Interviewer: The target is the phage gp6-like head-tail connector protein from Eubacteriales: MRISELEGAYIANYLKLDEPDETVMDELQAMLDAAVSFASGYTGLTESELEEIPEMTIAVLTIIGDMHDNRQFQLDRSAAINRTADMILSMHSVNLI

The starting antibody Fv, its heavy chain (HC) and light chain (LC) each numbered sequentially, is: VH: EVQLQQSGPELVKPGASVKMSCKASGYTFTDYSMHWVKQKPGQGLEWIGYISPLYDTTKYNEKFKGKATLTSDKSSSTAYMELSSLTSEDSAVYYCARGTSMDYWGQGTLVTVSA VL: DIVMTQSPATLSVTPGDRVSLSCRASQSVSKYLHWYRQKSHESPRLLIKYASIRDSGIPSRFSGSGSGSDFTLSINSVEPEDVGVYYCQNHHGGRSTFGSGTKLEIK

Computed backbone of the complex, before any changes:
Amino acid sequence: MRISELEGAYIANYLKLDEPDETVMDELQAMLDAAVSFASGYTGLTESELEEIPEMTIAVLTIIGDMHDNRQFQLDRSAAINRTADMILSMHSVNLI
Amino acid sequence: EVQLQQSGPELVKPGASVKMSCKASGYTFTDYSMHWVKQKPGQGLEWIGYISPLYDTTKYNEKFKGKATLTSDKSSSTAYMELSSLTSEDSAVYYCARGTSMDYWGQGTLVTVSA
Amino acid sequence: DIVMTQSPATLSVTPGDRVSLSCRASQSVSKYLHWYRQKSHESPRLLIKYASIRDSGIPSRFSGSGSGSDFTLSINSVEPEDVGVYYCQNHHGGRSTFGSGTKLEIK
Repeated sequence: MRISELEGAYIANYLKLDEPDETVMDELQAMLDAAVSFASGYTGLTESELEEIPEMTIAVLTIIGDMHDNRQFQLDRSAAINRTADMILSMHSVNLI
Repeated sequence: EVQLQQSGPELVKPGASVKMSCKASGYTFTDYSMHWVKQKPGQGLEWIGYISPLYDTTKYNEKFKGKATLTSDKSSSTAYMELSSLTSEDSAVYYCARGTSMDYWGQGTLVTVSA
Repeated sequence: DIVMTQSPATLSVTPGDRVSLSCRASQSVSKYLHWYRQKSHESPRLLIKYASIRDSGIPSRFSGSGSGSDFTLSINSVEPEDVGVYYCQNHHGGRSTFGSGTKLEIK
């Protein structure tokens, strides 16, 4: 499954949400958009280029998980990126950071 | 290989109902939404709605609320659409299509409403 | 609801021509725009997803561009098998809307 194929129901299941309604599904779509934008900015890759990287799906899902957890009021320290997502993004980054 | 196999053509009378099926194979049925699309002869495509089989959640085009009912059966990997109170305006080909990007389409089900 | 306006309605071309098909949304749909081709008596086929991503198996002569409300499908060198009707489609707030279509014909 590629990042372009991710849908709210799949994401809700990944997050282990119970009985997500239409509103939750729309919020998950917004989180997906933000996570893809973050991955694009981090790596310097376009979304088309991200699409071609199979492991990018896990990185994006992990970022969504962090966004979801932070919205549940765990704002301890800086919003550090998950180690697995950071590793995947770093491996594919064309940015000089 | 991903396939969507739709039920055969239907010839029905005004006022009746019809229920058609879309059997999915070659992928995990609950991972993707199933969309339904109407096409009247010689006309364009019109989105009806979708069902997410994992949670049985649906969303409908307002034009089709009360006309179309979307259901699914996870055990048979089959999506269904029922059209009620049929009129001649319901005569069309009806497609099922997988996912938000509609990357795979069924072959279509022809519904003909004739007095 | 979002209105999708496609132009031109019909396009008659010679094989080898470069063509551009326009799709305009009545409000911004960001990148949530897909392009399909429907050949006579066939189901639609996805060509381009999310404005610019070619679907698997789509020839490189097809490309998509645009964002927000103005989108273009380009065919670099039209082939006879490209005859059909081209639809754009958006999804916004979980809802979808198709454009009216552009018919591509060979002279």

Designer: All structures here are modeled, so every effect on binding is a prediction, not a measurement.

Interviewer: The first step makes two swaps in CDR-L2, LC S52K and LC S56Y. What happens?

Designer: Predicted affinity is higher, and this becomes the parent, the design that further swaps build on. LC K52 only grazes target S48, as the serine does, while LC Y56 brushes target R2 from a position that had no stable contact. Lysine may suit this acidic target, but such faint contacts neither explain the gain nor assign it to one swap.

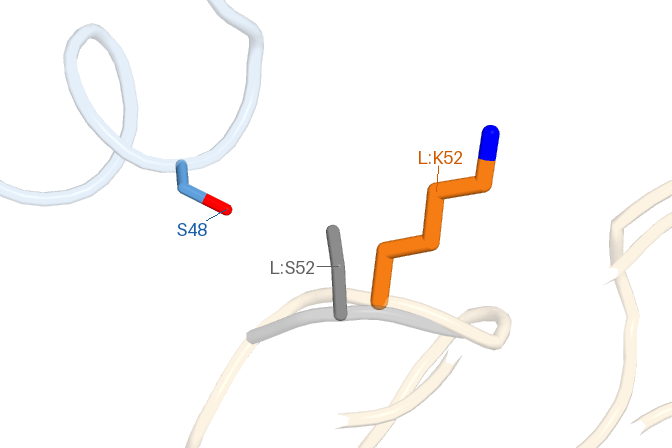
LC S52K is shown near target S48, with the old side chain gray, the new one orange and the target blue. Each close-up shows one of several predicted models, with close polar atoms joined by dashes; the text follows the consensus of the predictions, so the two can differ.

Interviewer: What about LC Y32N with LC Y50Q?

Designer: The predicted effect is neutral, so the parent stays. In CDR-L1, LC 32 gives up its hydrogen bond to target D33, and in CDR-L2, LC 50 stops resting against target S4. Neither tyrosine seems essential.

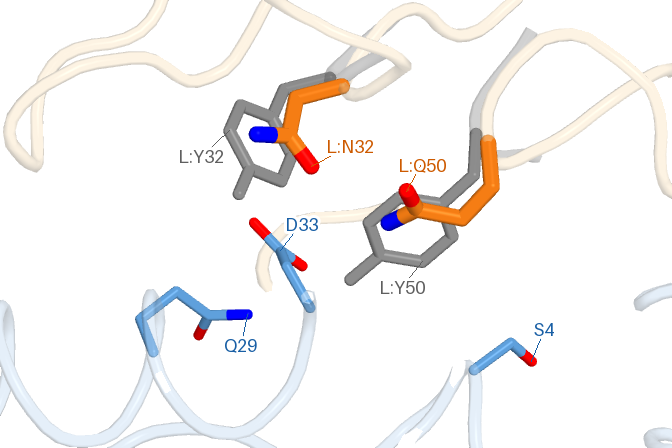
LC Y32N and LC Y50Q appear with target S4, Q29 and D33.

Interviewer: And HC G99N, in CDR-H3?

Designer: Predicted affinity is about the same, and the swap is not kept. Asparagine lies against target E7, which glycine hardly reaches, but the added contact brings no evident benefit.

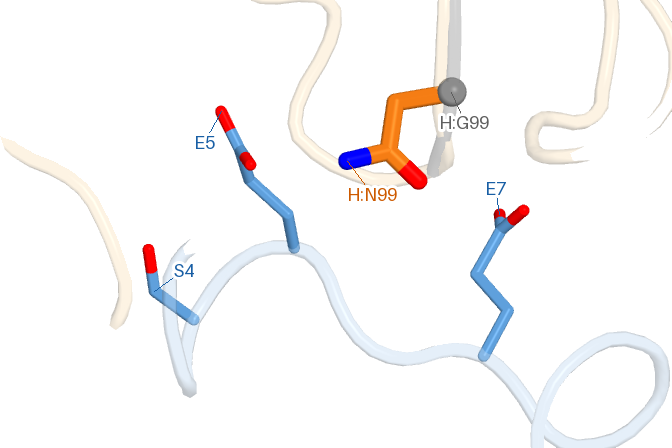
HC G99N is drawn with target S4, E5 and E7.

Interviewer: How does LC Y32K fare?

Designer: It is computed to be neutral, leaving the parent unchanged. The hydrogen bond to target D33 becomes a salt bridge. Charged groups pay a price for shedding water, which may offset the attraction.

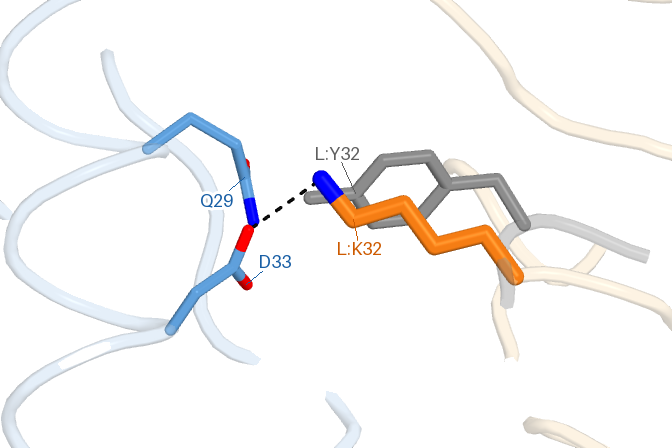
LC Y32K is shown beside target Q29 and D33.

Interviewer: Suppose CDR-H1 takes HC D31K and HC Y32R.

Designer: That pair is expected to hurt and is dropped. In the parent, HC D31 sits against target M1 and Y10, while HC Y32 touches M1 and hydrogen-bonds to E5. The variant docks differently, with HC K31 against target T23 and HC R32 forming salt bridges to E22 and D26. The added positive charge may draw the loop toward another acidic patch.

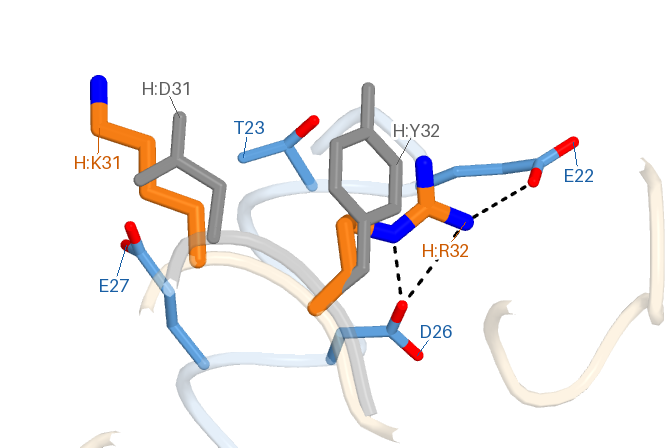
HC D31K and HC Y32R appear with target E22, T23, D26 and E27, the old binder overlaid on the new pose.

Interviewer: What comes of HC G99P plus LC K31N?

Designer: A large predicted loss, so neither is kept. LC K31 in the parent forms salt bridges with target D33 and E47, which asparagine cannot do, and proline could distort CDR-H3 beside target E7. Both are only possibilities, because the variant has no reliable modeled placement.

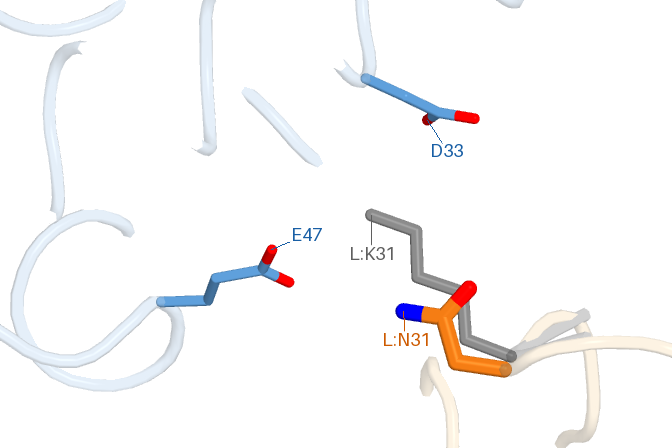
LC K31N is laid onto the parent's pose near target D33 and E47.

Interviewer: What does LC Y32W do?

Designer: Its predicted effect is negative, and the parent stands. Tryptophan leans on target Q29 and D33 but loses the hydrogen bond to D33. Since lysine is tolerated here, as is asparagine in a paired swap, I infer that this polar spot dislikes a bulky, largely nonpolar ring.

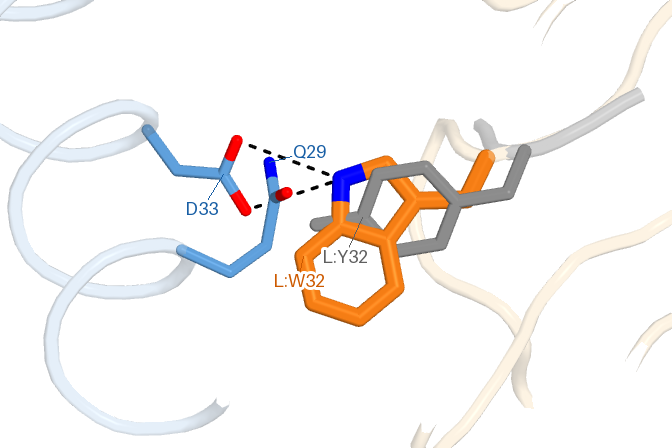
LC Y32W is drawn beside target Q29 and D33.

Interviewer: And HC L54I, in CDR-H2?

Designer: This is computed to be favorable and joins the parent. Leucine contacts target N13, whereas isoleucine reaches A9 as well. Neighboring HC Y55 also gains a hydrogen bond to the backbone of target L17. Branching closer to the backbone may fit this helix surface more snugly.

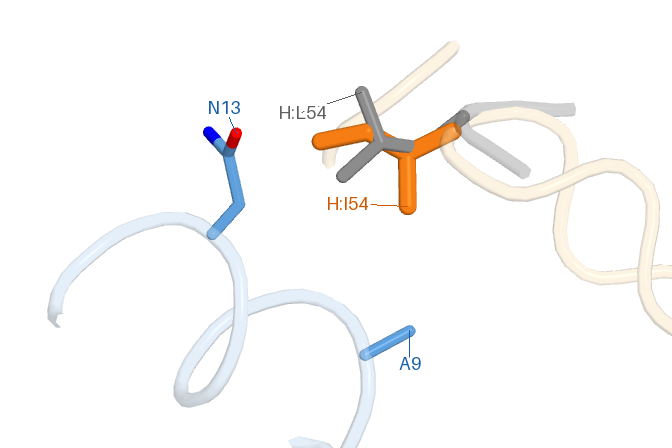
HC L54I is shown with target A9 and N13.

Interviewer: The next step combines HC S33D, Y55S, K59P and T100R. What is the result?

Designer: Predicted affinity is lower, and the set is discarded. HC S33 and T100 normally hold target E7 through backbone and side-chain hydrogen bonds, of which only the backbone bond from HC 100 survives. Serine at HC 55 gives up the tyrosine's broad contact with target A9, A12, N13, P20 and M25, and proline at HC 59 removes the salt bridge to E22. The binder also shifts, and no single swap can be blamed.

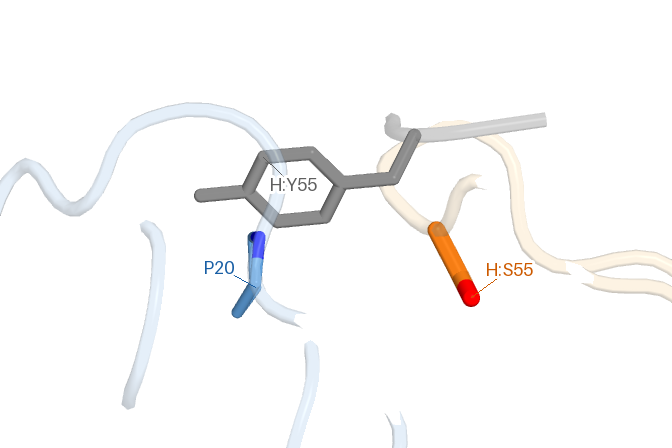
HC Y55S appears near target P20, the old binder overlaid on the new pose.

Interviewer: How does HC G99N behave on the current parent?

Designer: Again there is essentially no predicted change, and it is left out. Asparagine meets target E7 as before, while HC I54 loses its contact with A9.

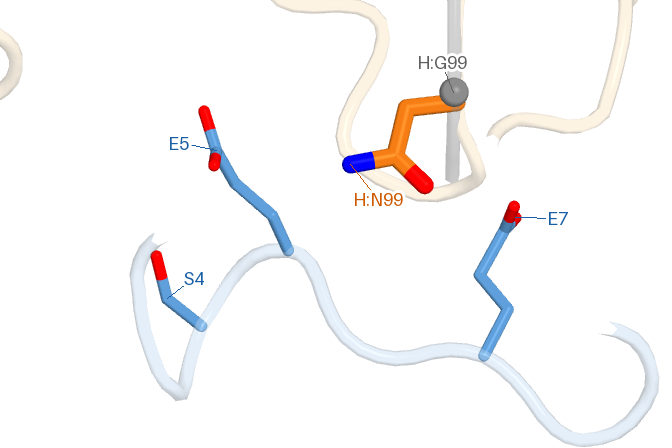
HC G99N is shown among target S4, E5 and E7.

Interviewer: What about HC D31N, S52G, I54V and D103E together?

Designer: They are expected to hurt badly, so the parent stays. In the parent, HC D31 touches target M1 and Y10, HC S52 and I54 lie by A9, and HC D103 sits near the like-charged E5. Smaller CDR-H2 side chains might loosen the fit, and glutamate keeps the negative charge, but the variant's docking is too uncertain to show a cause.

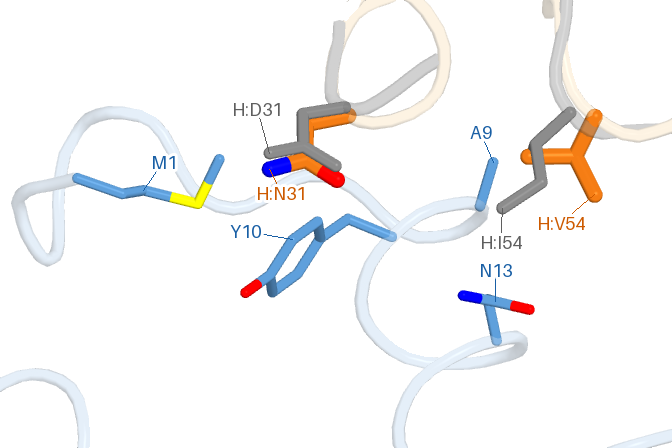
HC D31N and HC I54V are laid onto the parent's pose with target M1, A9, Y10 and N13.

Interviewer: And HC Y55P by itself?

Designer: It is computed to be strongly unfavorable and is rejected. Proline still touches target P20 and M25, but loses A9, A12 and N13, along with the hydrogen bonds to the N13 and L17 backbone. CDR-H1 also loses its hold on target M1. This isolated swap suggests that the tyrosine is an anchor, though proline's backbone constraint may add to the damage.

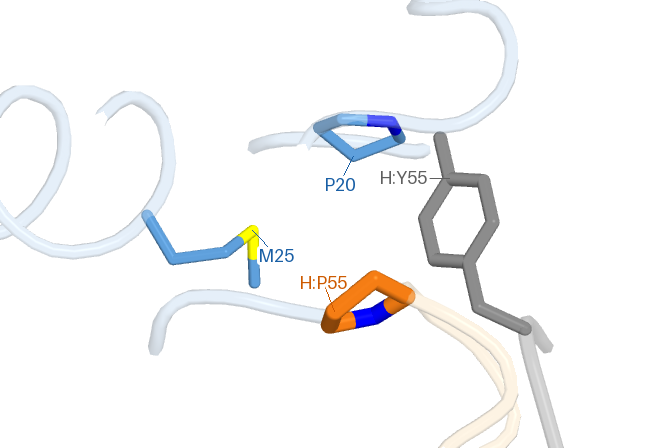
HC Y55P appears with target P20 and M25, the old binder overlaid on the new pose.

Interviewer: Take HC D31E, S52T and G99P with LC I53F. What follows?

Designer: Predicted affinity is far lower, and none is retained. The parent's LC I53 rests against target E47 and E51, where phenylalanine may be too large, but no trustworthy arrangement emerges for the variant. Both steps containing HC G99P end this way, which casts suspicion on the proline without isolating it.

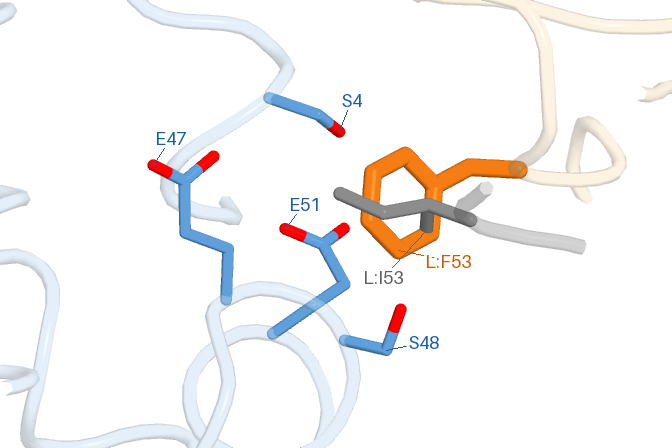
LC I53F is drawn with target S4, E47, S48 and E51.

Interviewer: What about HC S52N, K59R and G99N with LC Y32K?

Designer: That is a predicted gain, and all four enter the parent. Where serine only skims target A9, HC N52 settles against it and hydrogen-bonds to E22. HC R59 lies along target E22 and forms its salt bridge with D26 instead, while HC Y50 and T57 gain hydrogen bonds to E22. HC N99 contacts target E7, and LC K32 pairs with D33. Some contacts go, including HC I54 with target A9 and the hydrogen bonds from HC Y32 to E5 and HC Y55 to L17.

HC G99N and LC Y32K are each neutral on earlier parents, so the network around target E22 is the likelier cause, though no swap earns sole credit.

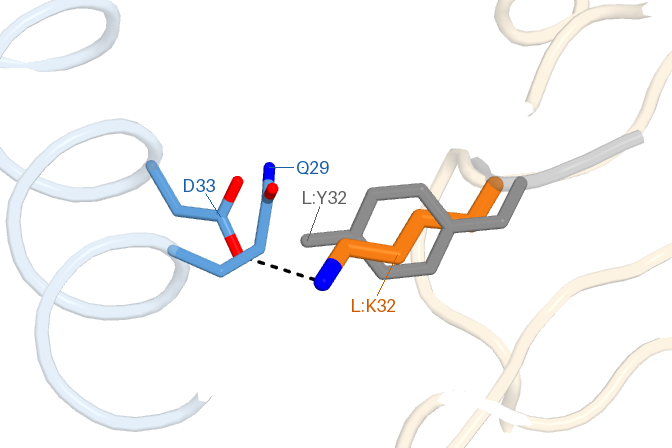
LC Y32K appears alongside target Q29 and D33.

Interviewer: Next, HC Y32F with the reversion LC K52S?

Designer: The predicted effect is strongly negative, and the parent holds. HC 32 keeps target M1 but trades E5 for E7 and Y10, while HC N52 and Y55 both lose contact with A9. LC 52 only grazes target S48 either way, so its contacts reveal little.

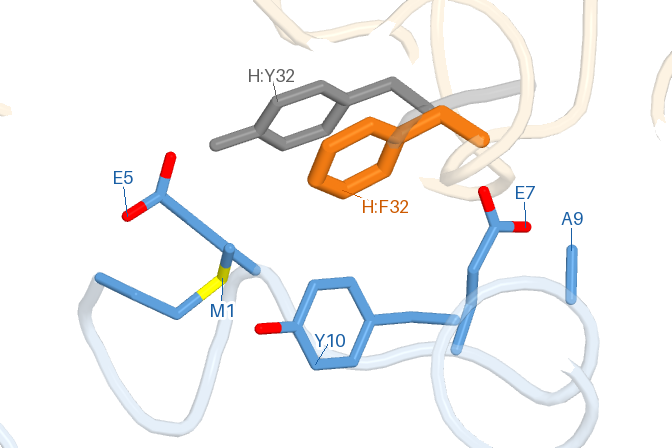
HC Y32F is shown with target M1, E5, E7, A9 and Y10.

Interviewer: How about HC Y50H, Y55D and T100Q with LC K49R?

Designer: Together they are computed to be unfavorable and are set aside. Target E22 loses its hydrogen bonds from HC 50, 52 and 57, and aspartate at HC 55 scarcely reaches the patch that tyrosine covers. HC Q100 trades a side-chain hydrogen bond to target E7 for one to Q29. LC R49, in the framework, still bonds to target S4 but lacks lysine's salt bridge to E51. Any of these could contribute.

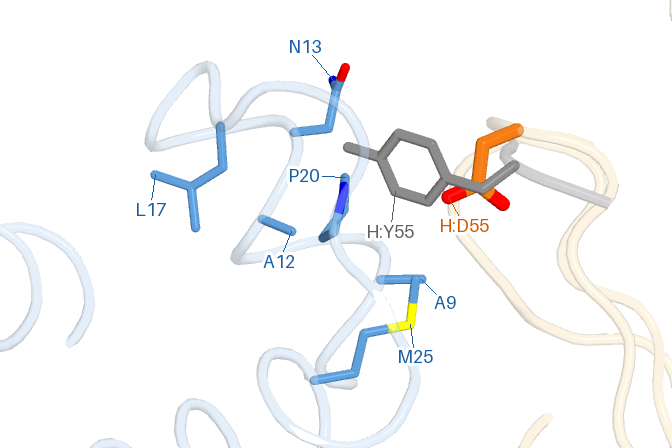
HC Y55D is drawn with target A9, A12, N13, L17, P20 and M25.

Interviewer: What does HC Y32F do alone?

Designer: It is expected to hurt, so tyrosine stays. The ring keeps target M1 but loses E5, and HC D31 comes away from M1. The hydroxyl may help seat the loop, even though it makes no steady hydrogen bond to the target in this parent. The loss is milder than with LC K52S included, suggesting that LC K52 matters, perhaps through longer-range attraction.

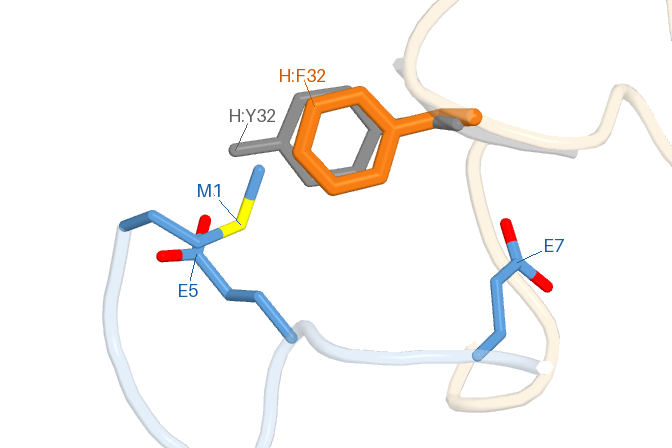
HC Y32F appears beside target M1, E5 and E7.

Interviewer: And HC D31S, Y32L, R98K and D103P?

Designer: A predicted loss, and they are not adopted. HC S31 keeps target Y10 but loses M1, and HC L32 contacts E7 in place of E5. HC K98 preserves the salt bridge to target E5, while HC P103 removes a nearby like charge. Any relief seems outweighed, possibly by the altered CDR-H1 contacts or by proline's effect on CDR-H3.

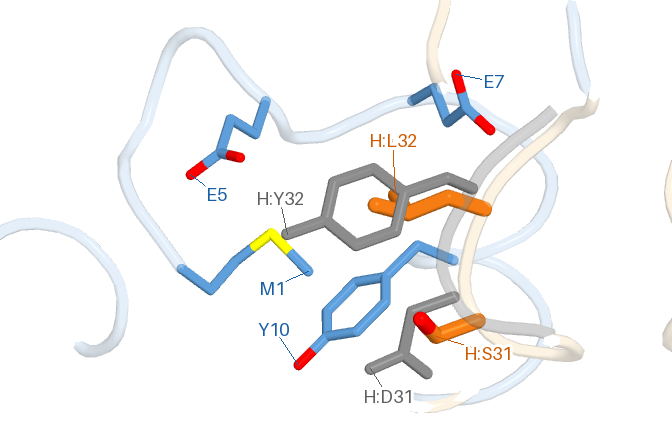
HC Y32L and HC D31S are shown with target M1, E5, E7 and Y10.

Interviewer: Which design comes out best overall?

Designer: The one carrying HC S52N, L54I, K59R and G99N with LC Y32K, S52K and S56Y. Its predicted affinity is far higher than the starting design's, and its interface is modeled with confidence. Its sequence is: VH: EVQLQQSGPELVKPGASVKMSCKASGYTFTDYSMHWVKQKPGQGLEWIGYINPIYDTTRYNEKFKGKATLTSDKSSSTAYMELSSLTSEDSAVYYCARNTSMDYWGQGTLVTVSA VL: DIVMTQSPATLSVTPGDRVSLSCRASQSVSKKLHWYRQKSHESPRLLIKYAKIRDYGIPSRFSGSGSGSDFTLSINSVEPEDVGVYYCQNHHGGRSTFGSGTKLEIK

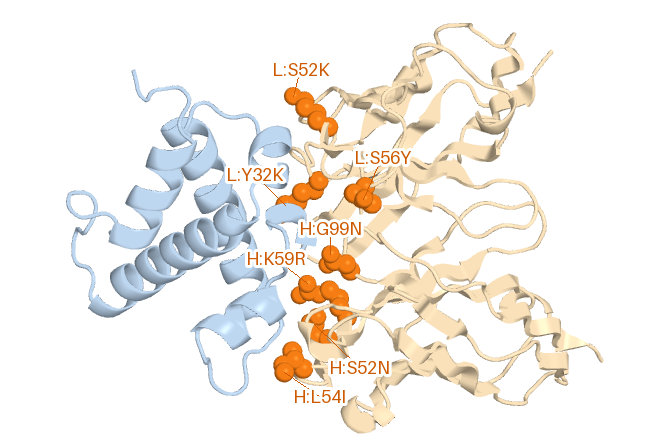
The whole final complex shows the target in pale blue and the binder in pale orange, with side chains that differ from the start as orange spheres.

Interviewer: So what does this target want from a binder?

Designer: The predictions favor tyrosine at HC 55, spread across target A9, A12, N13, P20 and M25, with isoleucine beside it at HC 54. They also favor tyrosine at HC 32, against target M1 and E5. Around these, the preferred design meets acidic residues with hydrogen-bond donors: HC S33 and T100 for target E7, and HC Y50, N52 and T57 for E22.

Positive side chains complete the pattern, with HC R59 at target D26, HC R98 at E5, LC K31 at E47 and LC K49 at E51, although none is tested alone. Lysine also appears useful at LC 52, while LC 32 accepts several polar residues.

The predictions argue against proline at HC 55 and probably HC 99, phenylalanine at HC 32, tryptophan at LC 32, and making HC 31 and 32 both positive. Even on this acidic target, positive charge seems to help only where it preserves the fit.